Our target was the FAD assembly factor SdhE from Vibrio vulnificus.

Its sequence was: MYTTEEKARIRWACRRGMLELDVVVMPFFEECFDKLSEQEQRDFVSLLECDDPDLFTWVMGHGRSENLGHASMVDKIVAHNLSKVR

The starting minibinder was: QSLEERLWRAFRRHKRRYRRLKRNPGRAGGREIRRARNDALAFLALMFPRAAGNPELARAVRRQRRRL

Computed backbone of the complex, before any changes:
């Protein structure tokens, strides 16, 4: 479980400055993060520690992480942004 | 800037890249050109859920998809 302060730091990390990432990462955090399991939350936080070129590659479908938790989390981020979510 | 505006900007950026590669590939191969097209299509796909209840946006998205 993440505290309010920890979630503020995570939100900060979601702002990548790369347009292609910003349109999927921040909406997923705002709309889904609190609903994730503890393990999924850890996987999301760990994913944010990866470099932007890797995140871009995975989010755009140009490749897949060898880290299974990261690869699964990217799938969730992309699926969320393709669904009807409020 | 709204999320919709950012999605359109991302789409237009990748559409421009695709069109440039089609016209003048340089060293880009067919795989790279197809990737550029698919990237543009990905951003159109991200806009479809946001087009629910907005027929003008839905028409714009469908029009752009047909042009790719």
């Amino acid at each position: 479980m993440y505290t309010t302060e920890e979630k503020a730091r995570i939100r900060w990390a979601c702002r990548r400055g790369m347009l292609e990432l910003d349109v999927v990462v921040m909406p997923f955090f705002e709309e889904c993060f609190d609903k994730l399991s503890e393990q999924e939350q850890r996987d999301f936080v760990s994913l944010l520690e990866c470099d932007d070129p890797d995140l871009f590659t995975w989010v755009m479908g140009h490749g897949r992480s060898e880290n299974l938790g990261h690869a699964s989390m990217v799938d969730k981020i992309v699926a969320h942004n393709l669904s009807k979510v409020r | 800037q709204s999320l919709e505006e950012r999605l359109w900007r991302a789409f237009r950026r990748h559409k421009r890249r695709y069109r440039r590669l089609k016209r003048n590939p340089g060293r880009a191969g067919g795989r790279e050109i197809r990737r550029a097209r698919n990237d543009a299509l990905a951003f159109l796909a991200l806009m479809f859920p946001r087009a629910a209840g907005n027929p003008e946006l839905a028409r714009a998205v469908r029009r752009q998809r047909r042009r790719l």

Every structure and binding outcome here was predicted by computation, and none was checked by experiment.

We begin with R6Q, in the binder's first helix. With this substitution included, the binder was predicted to underperform the parent sequence, meaning the best design so far. The arginine had rested against target L19, whereas the glutamine variant could not be placed reliably on the target. We stayed with the starting sequence.

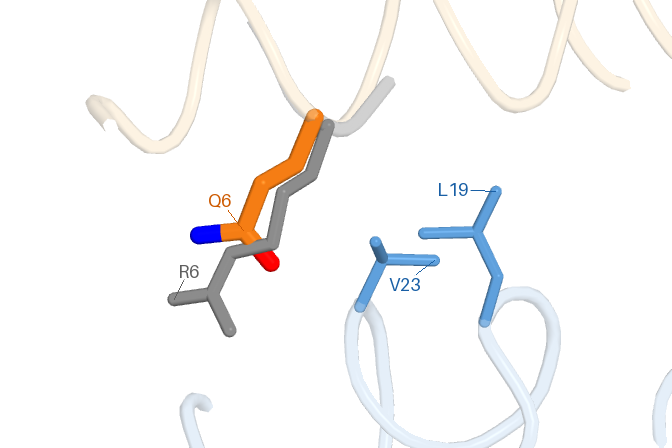
R6Q is overlaid on the parent's pose near target L19 and V23, with the old side chain gray, the new one orange and target residues blue. Dashes in these pictures mark polar contacts in a single prediction; the discussion ignores those that don't recur across predictions.

Carrying R6Y at the same position, the binder formed a weaker predicted interaction than the parent sequence. Again, no dependable binding arrangement emerged. Perhaps a rigid ring fitted beside target L19 less easily than arginine's flexible chain. The substitution was dropped.

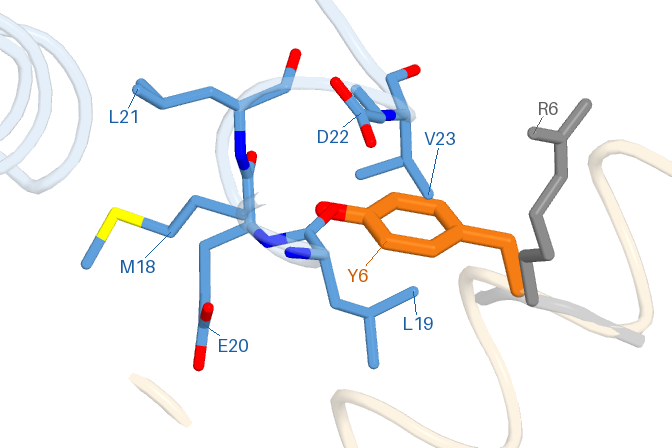
R6Y is overlaid on the parent's pose beside target residues M18 through V23.

Now to the second helix and M47L, after which predicted binding improved. Neither methionine nor leucine touched the target consistently, and binder F43 even lost its contact with target V23, so the contacts did not explain the gain. This design became the parent sequence.

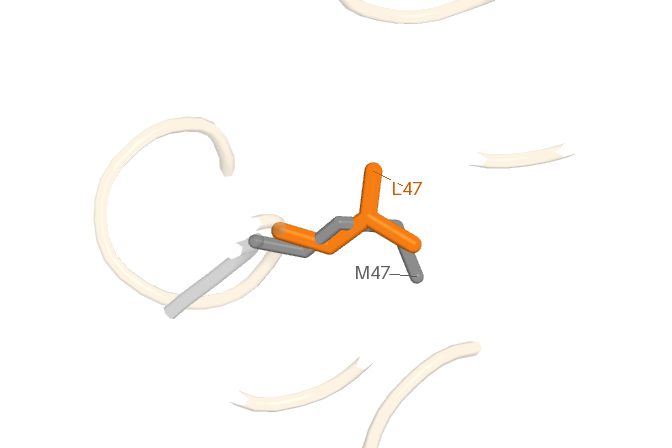
M47L is shown with no target residue close enough to be drawn.

The variant combining R6S and D39L, one in each helix, was predicted to bind far worse. In the parent sequence, R6 had touched target L19, while D39 lay against target M60 and hydrogen-bonded to target H62. The variant had no trustworthy placement. A leucine side chain cannot make that hydrogen bond, although either substitution could have been responsible. Neither was kept.

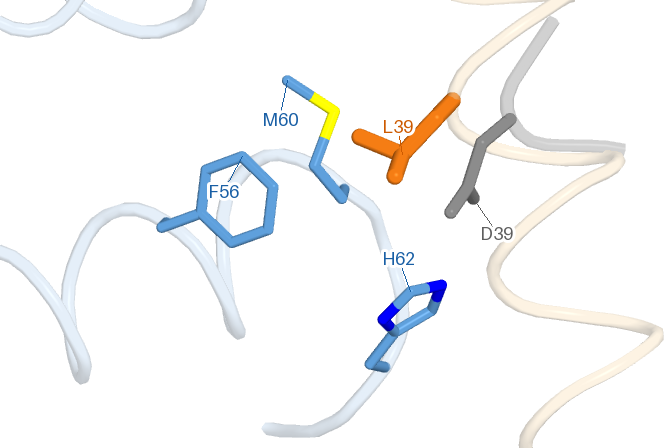
D39L is shown with target F56, M60 and H62.

What about D39N on its own? This substitution strongly disfavored binding in the prediction, leaving the binder's position uncertain. Asparagine is close to aspartate in size and can still hydrogen-bond, but it is neutral. We can infer that the carboxylate itself mattered beside target H62. The binder kept D39.

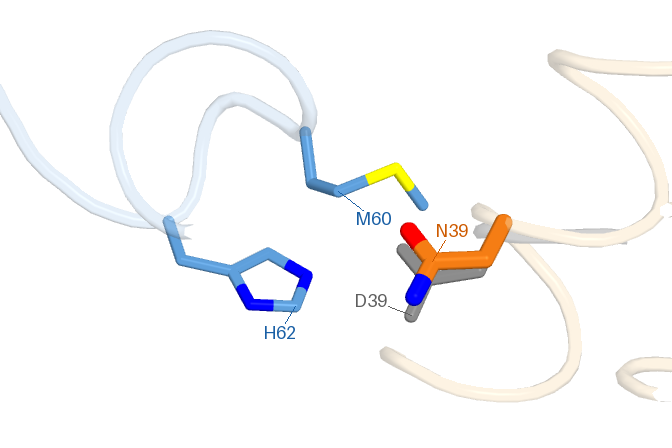
D39N is overlaid on the parent's pose next to target M60 and H62.

With L3F, near the beginning of the first helix, the binder was expected to fall far short of the parent sequence. Leucine had nestled against target V23 and P27, and with phenylalanine no convincing complex formed. Both side chains are hydrophobic, so this patch may have been sensitive to size and shape. Leucine stayed.

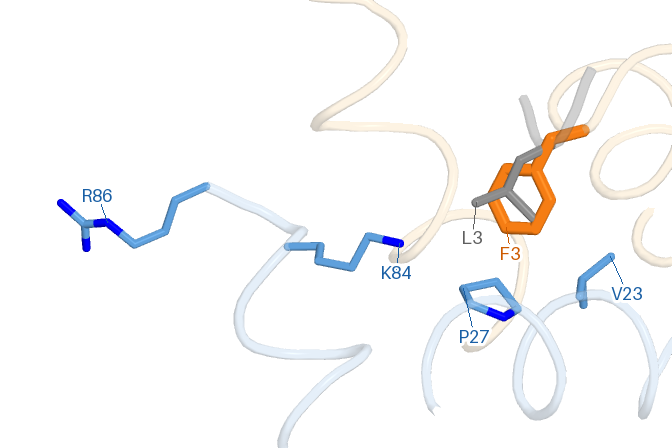
L3F is shown with target V23, P27, K84 and R86.

Carrying R35K in its second helix, the binder formed a far weaker modelled interaction. Arginine had lain against target H62, while the lysine variant could not be positioned with any certainty. Notice that the positive charge was preserved, so charge alone was apparently not enough at this site. The parent sequence stood.

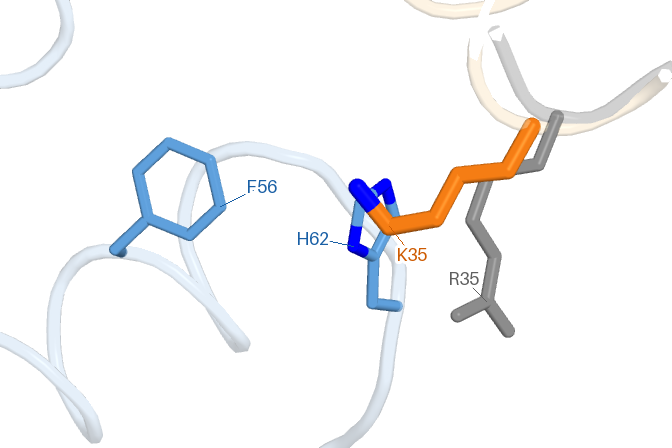
R35K is overlaid on the parent's pose near target F56 and H62.

After A42F, also in the second helix, predicted binding improved greatly. Alanine had made no lasting contact, but phenylalanine reached target V59, M60, V78 and L82. The likely reason is that the ring covered a hydrophobic surface beyond the reach of a methyl group. A42F joined M47L in the parent sequence.

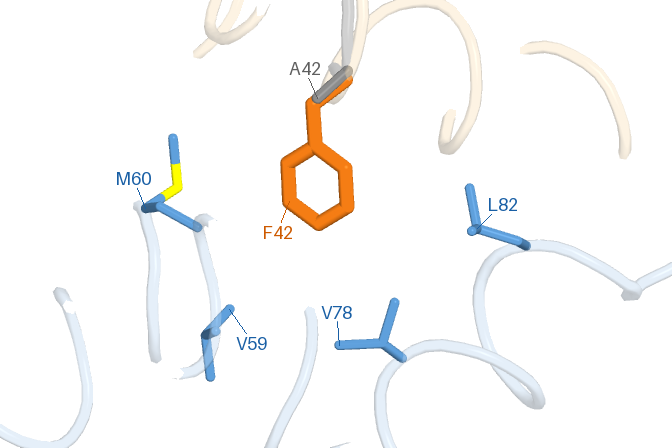
A42F is shown among target V59, M60, V78 and L82.

The variant with R13L in the first helix and A52V in the second was predicted to bind about as well as the parent sequence. Binder R13 had touched target L19 and formed a salt bridge with target E20, whereas leucine only grazed that glutamate. Binder A52 had met target R86, a contact valine did not maintain. The salt bridge thus seemed dispensable, perhaps because water competes well for exposed charges. The pair was not adopted.

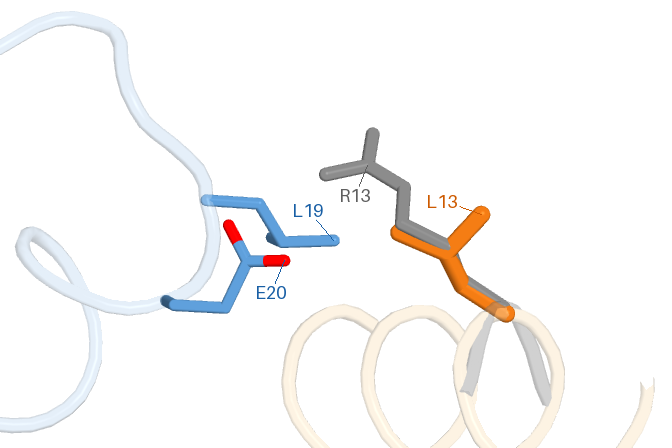
R13L is shown with target L19 and E20.

Next came L3V in the first helix and P49N in the second, which together strongly disfavored predicted binding. Leucine had contacted target V23 and P27, and proline had met target K84, but the variant found no reliable orientation. Valine may have been too short, or proline's rigidity may have been missed. This design could not separate the two, and both were discarded.

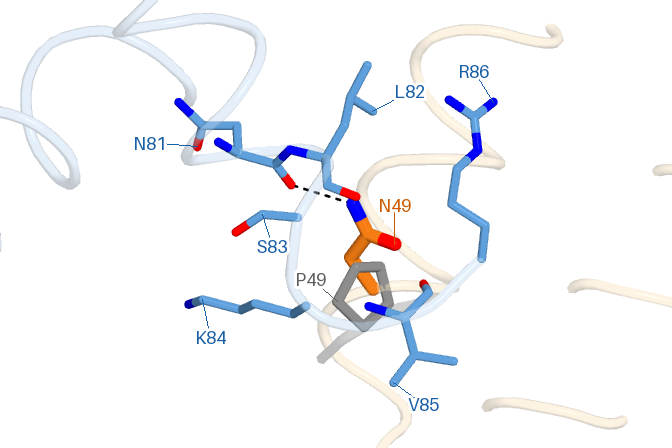
P49N is shown beside target residues N81 through R86.

With R6E, the binder was predicted to trail the parent sequence by a wide margin. Glutamate still touched target L19, as arginine had. Elsewhere, binder P49 gained a contact with target V85, but binder F42 lost target V78 and binder L46 lost target V24. One plausible reading is that a negative charge near target D22 was repelled and shifted the fit. R6E was set aside.

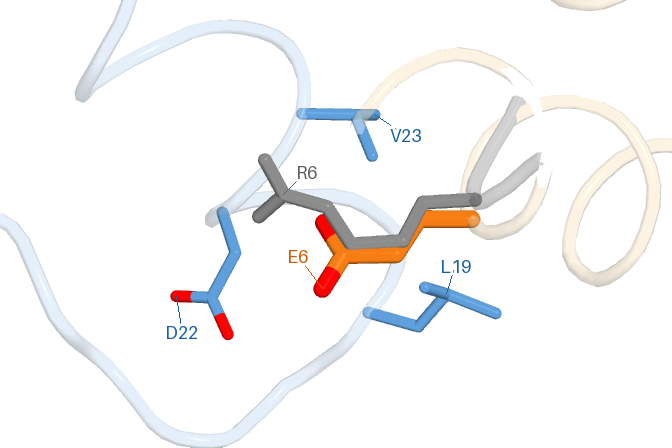
R6E is shown with target L19, D22 and V23.

Carrying both R35F and D39N, the binder formed a much weaker computed interaction. Locally, little changed: phenylalanine still met target H62, and asparagine kept both the contact with target M60 and the hydrogen bond to that histidine. Farther along, binder F42 and L46 lost target V78 and V24, respectively. The result agreed with that of D39N alone, though R35F may have contributed. Neither went forward.

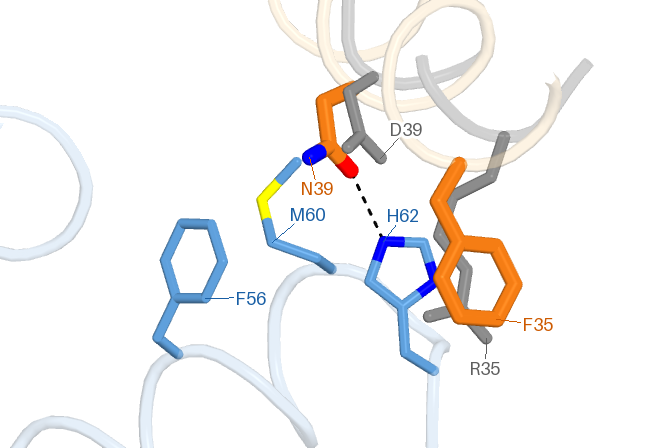
D39N and R35F are shown with target F56, M60 and H62.

After R35Q and F42L together, predicted binding remained comparable. Glutamine took over arginine's contact with target H62. Leucine held on to target M60 but gave up target V59, V78 and L82, and the contacts did not explain why that cost so little. One substitution might have offset the other. The parent sequence retained R35 and F42.

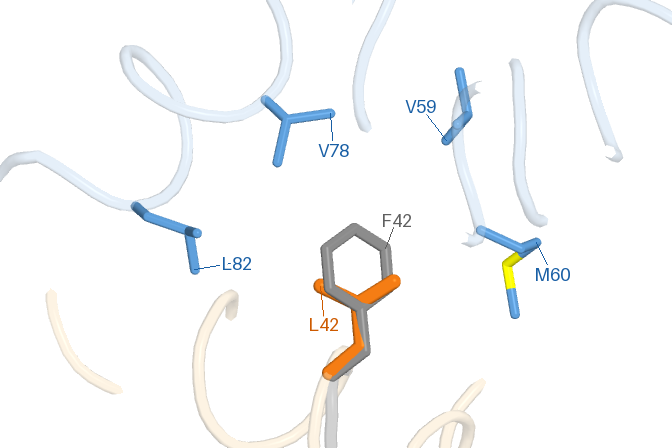
F42L is shown with target V59, M60, V78 and L82.

The variant pairing R6Q with F48E, in the second helix, was predicted to bind better. Glutamine kept arginine's contact with target L19 and added target V23, while neither residue at binder position 48 engaged the target steadily. Recall that R6Q alone had fared worse in the starting sequence. The difference could have come from F48E or from the substitutions adopted in between, so neither member of the pair can take sole credit. Both entered the parent sequence.

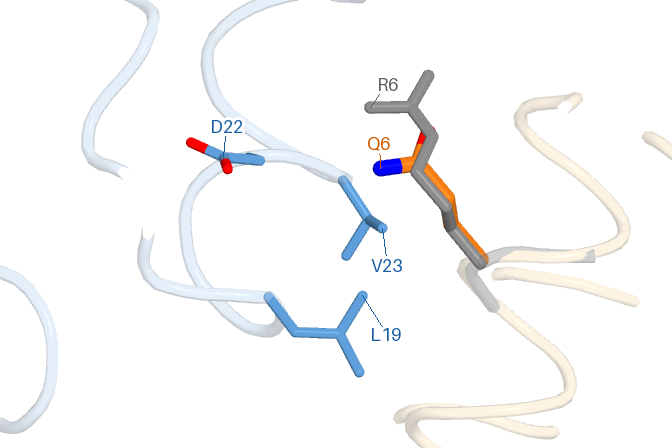
R6Q is shown with target L19, D22 and V23.

With R13Y included, the binder was expected to track the parent sequence closely. Arginine's contact with target L19 and its salt bridge to target E20 gave way to a faint brush against that glutamate. As with leucine, this suggested that the charge pair contributed little overall. The binder kept R13.

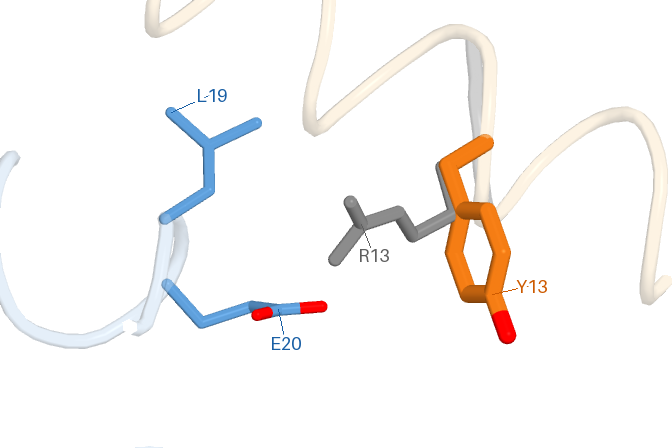
R13Y is shown with target L19 and E20.

Carrying Q6M, the binder formed a predicted interaction that roughly matched that of the parent sequence. Methionine lay against target L19 and V23 just as glutamine had, so length and flexibility may have mattered more than the amide in this background. Glutamine was retained.

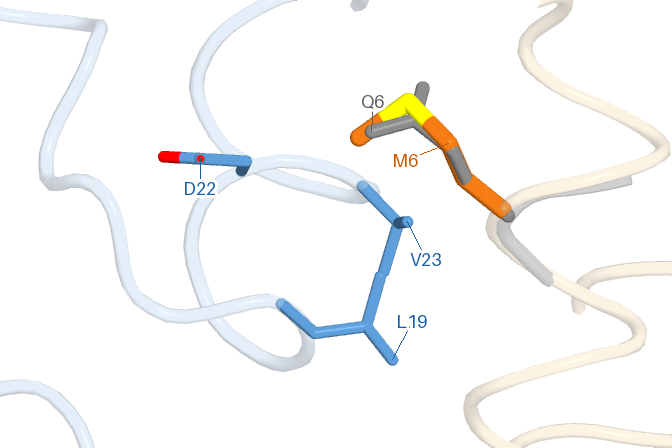
Q6M is shown with target L19, D22 and V23.

The best design overall therefore carried R6Q, A42F, M47L and F48E. It was predicted to bind far better than the starting sequence, and its interface was modelled with confidence.

Its sequence was: QSLEEQLWRAFRRHKRRYRRLKRNPGRAGGREIRRARNDALFFLALLEPRAAGNPELARAVRRQRRRL

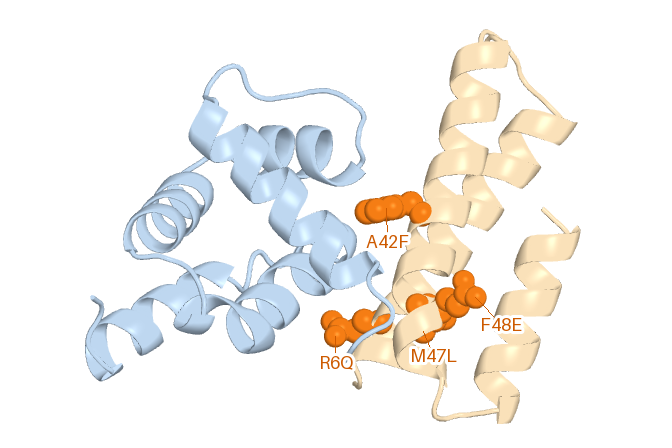
The whole final complex is shown with the target pale blue, the binder pale orange and the side chains that differ from the start as orange spheres.

So what did this target want from a binder? Along the first helix, the predictions favored covering target L19, V23 and P27 with binder L3, Q6, L7, R9 and A10, while binder R13 and H14 made polar contacts with target E20. Leucine was the best residue tried at position 3. Position 6 suited a flexible, uncharged glutamine or methionine once the other substitutions were present, and position 13 tolerated losing its salt bridge.

Along the second helix, the predictions favored aspartate at position 39, facing target H62, and a large hydrophobic residue at 42, facing the patch around target M60. Phenylalanine there gave the clearest gain, although leucine was tolerated alongside R35Q. Binder F43, L46 and P49 extended the contact surface, and binder R50 formed a salt bridge with target E31. Leucine at 47 helped without any steady contact.

The predictions argued against phenylalanine at binder position 3, glutamate or tyrosine at 6, lysine at 35, and either replacement tried for D39. Even substitutions as conservative as R35K and D39N carried a large predicted cost beside target H62.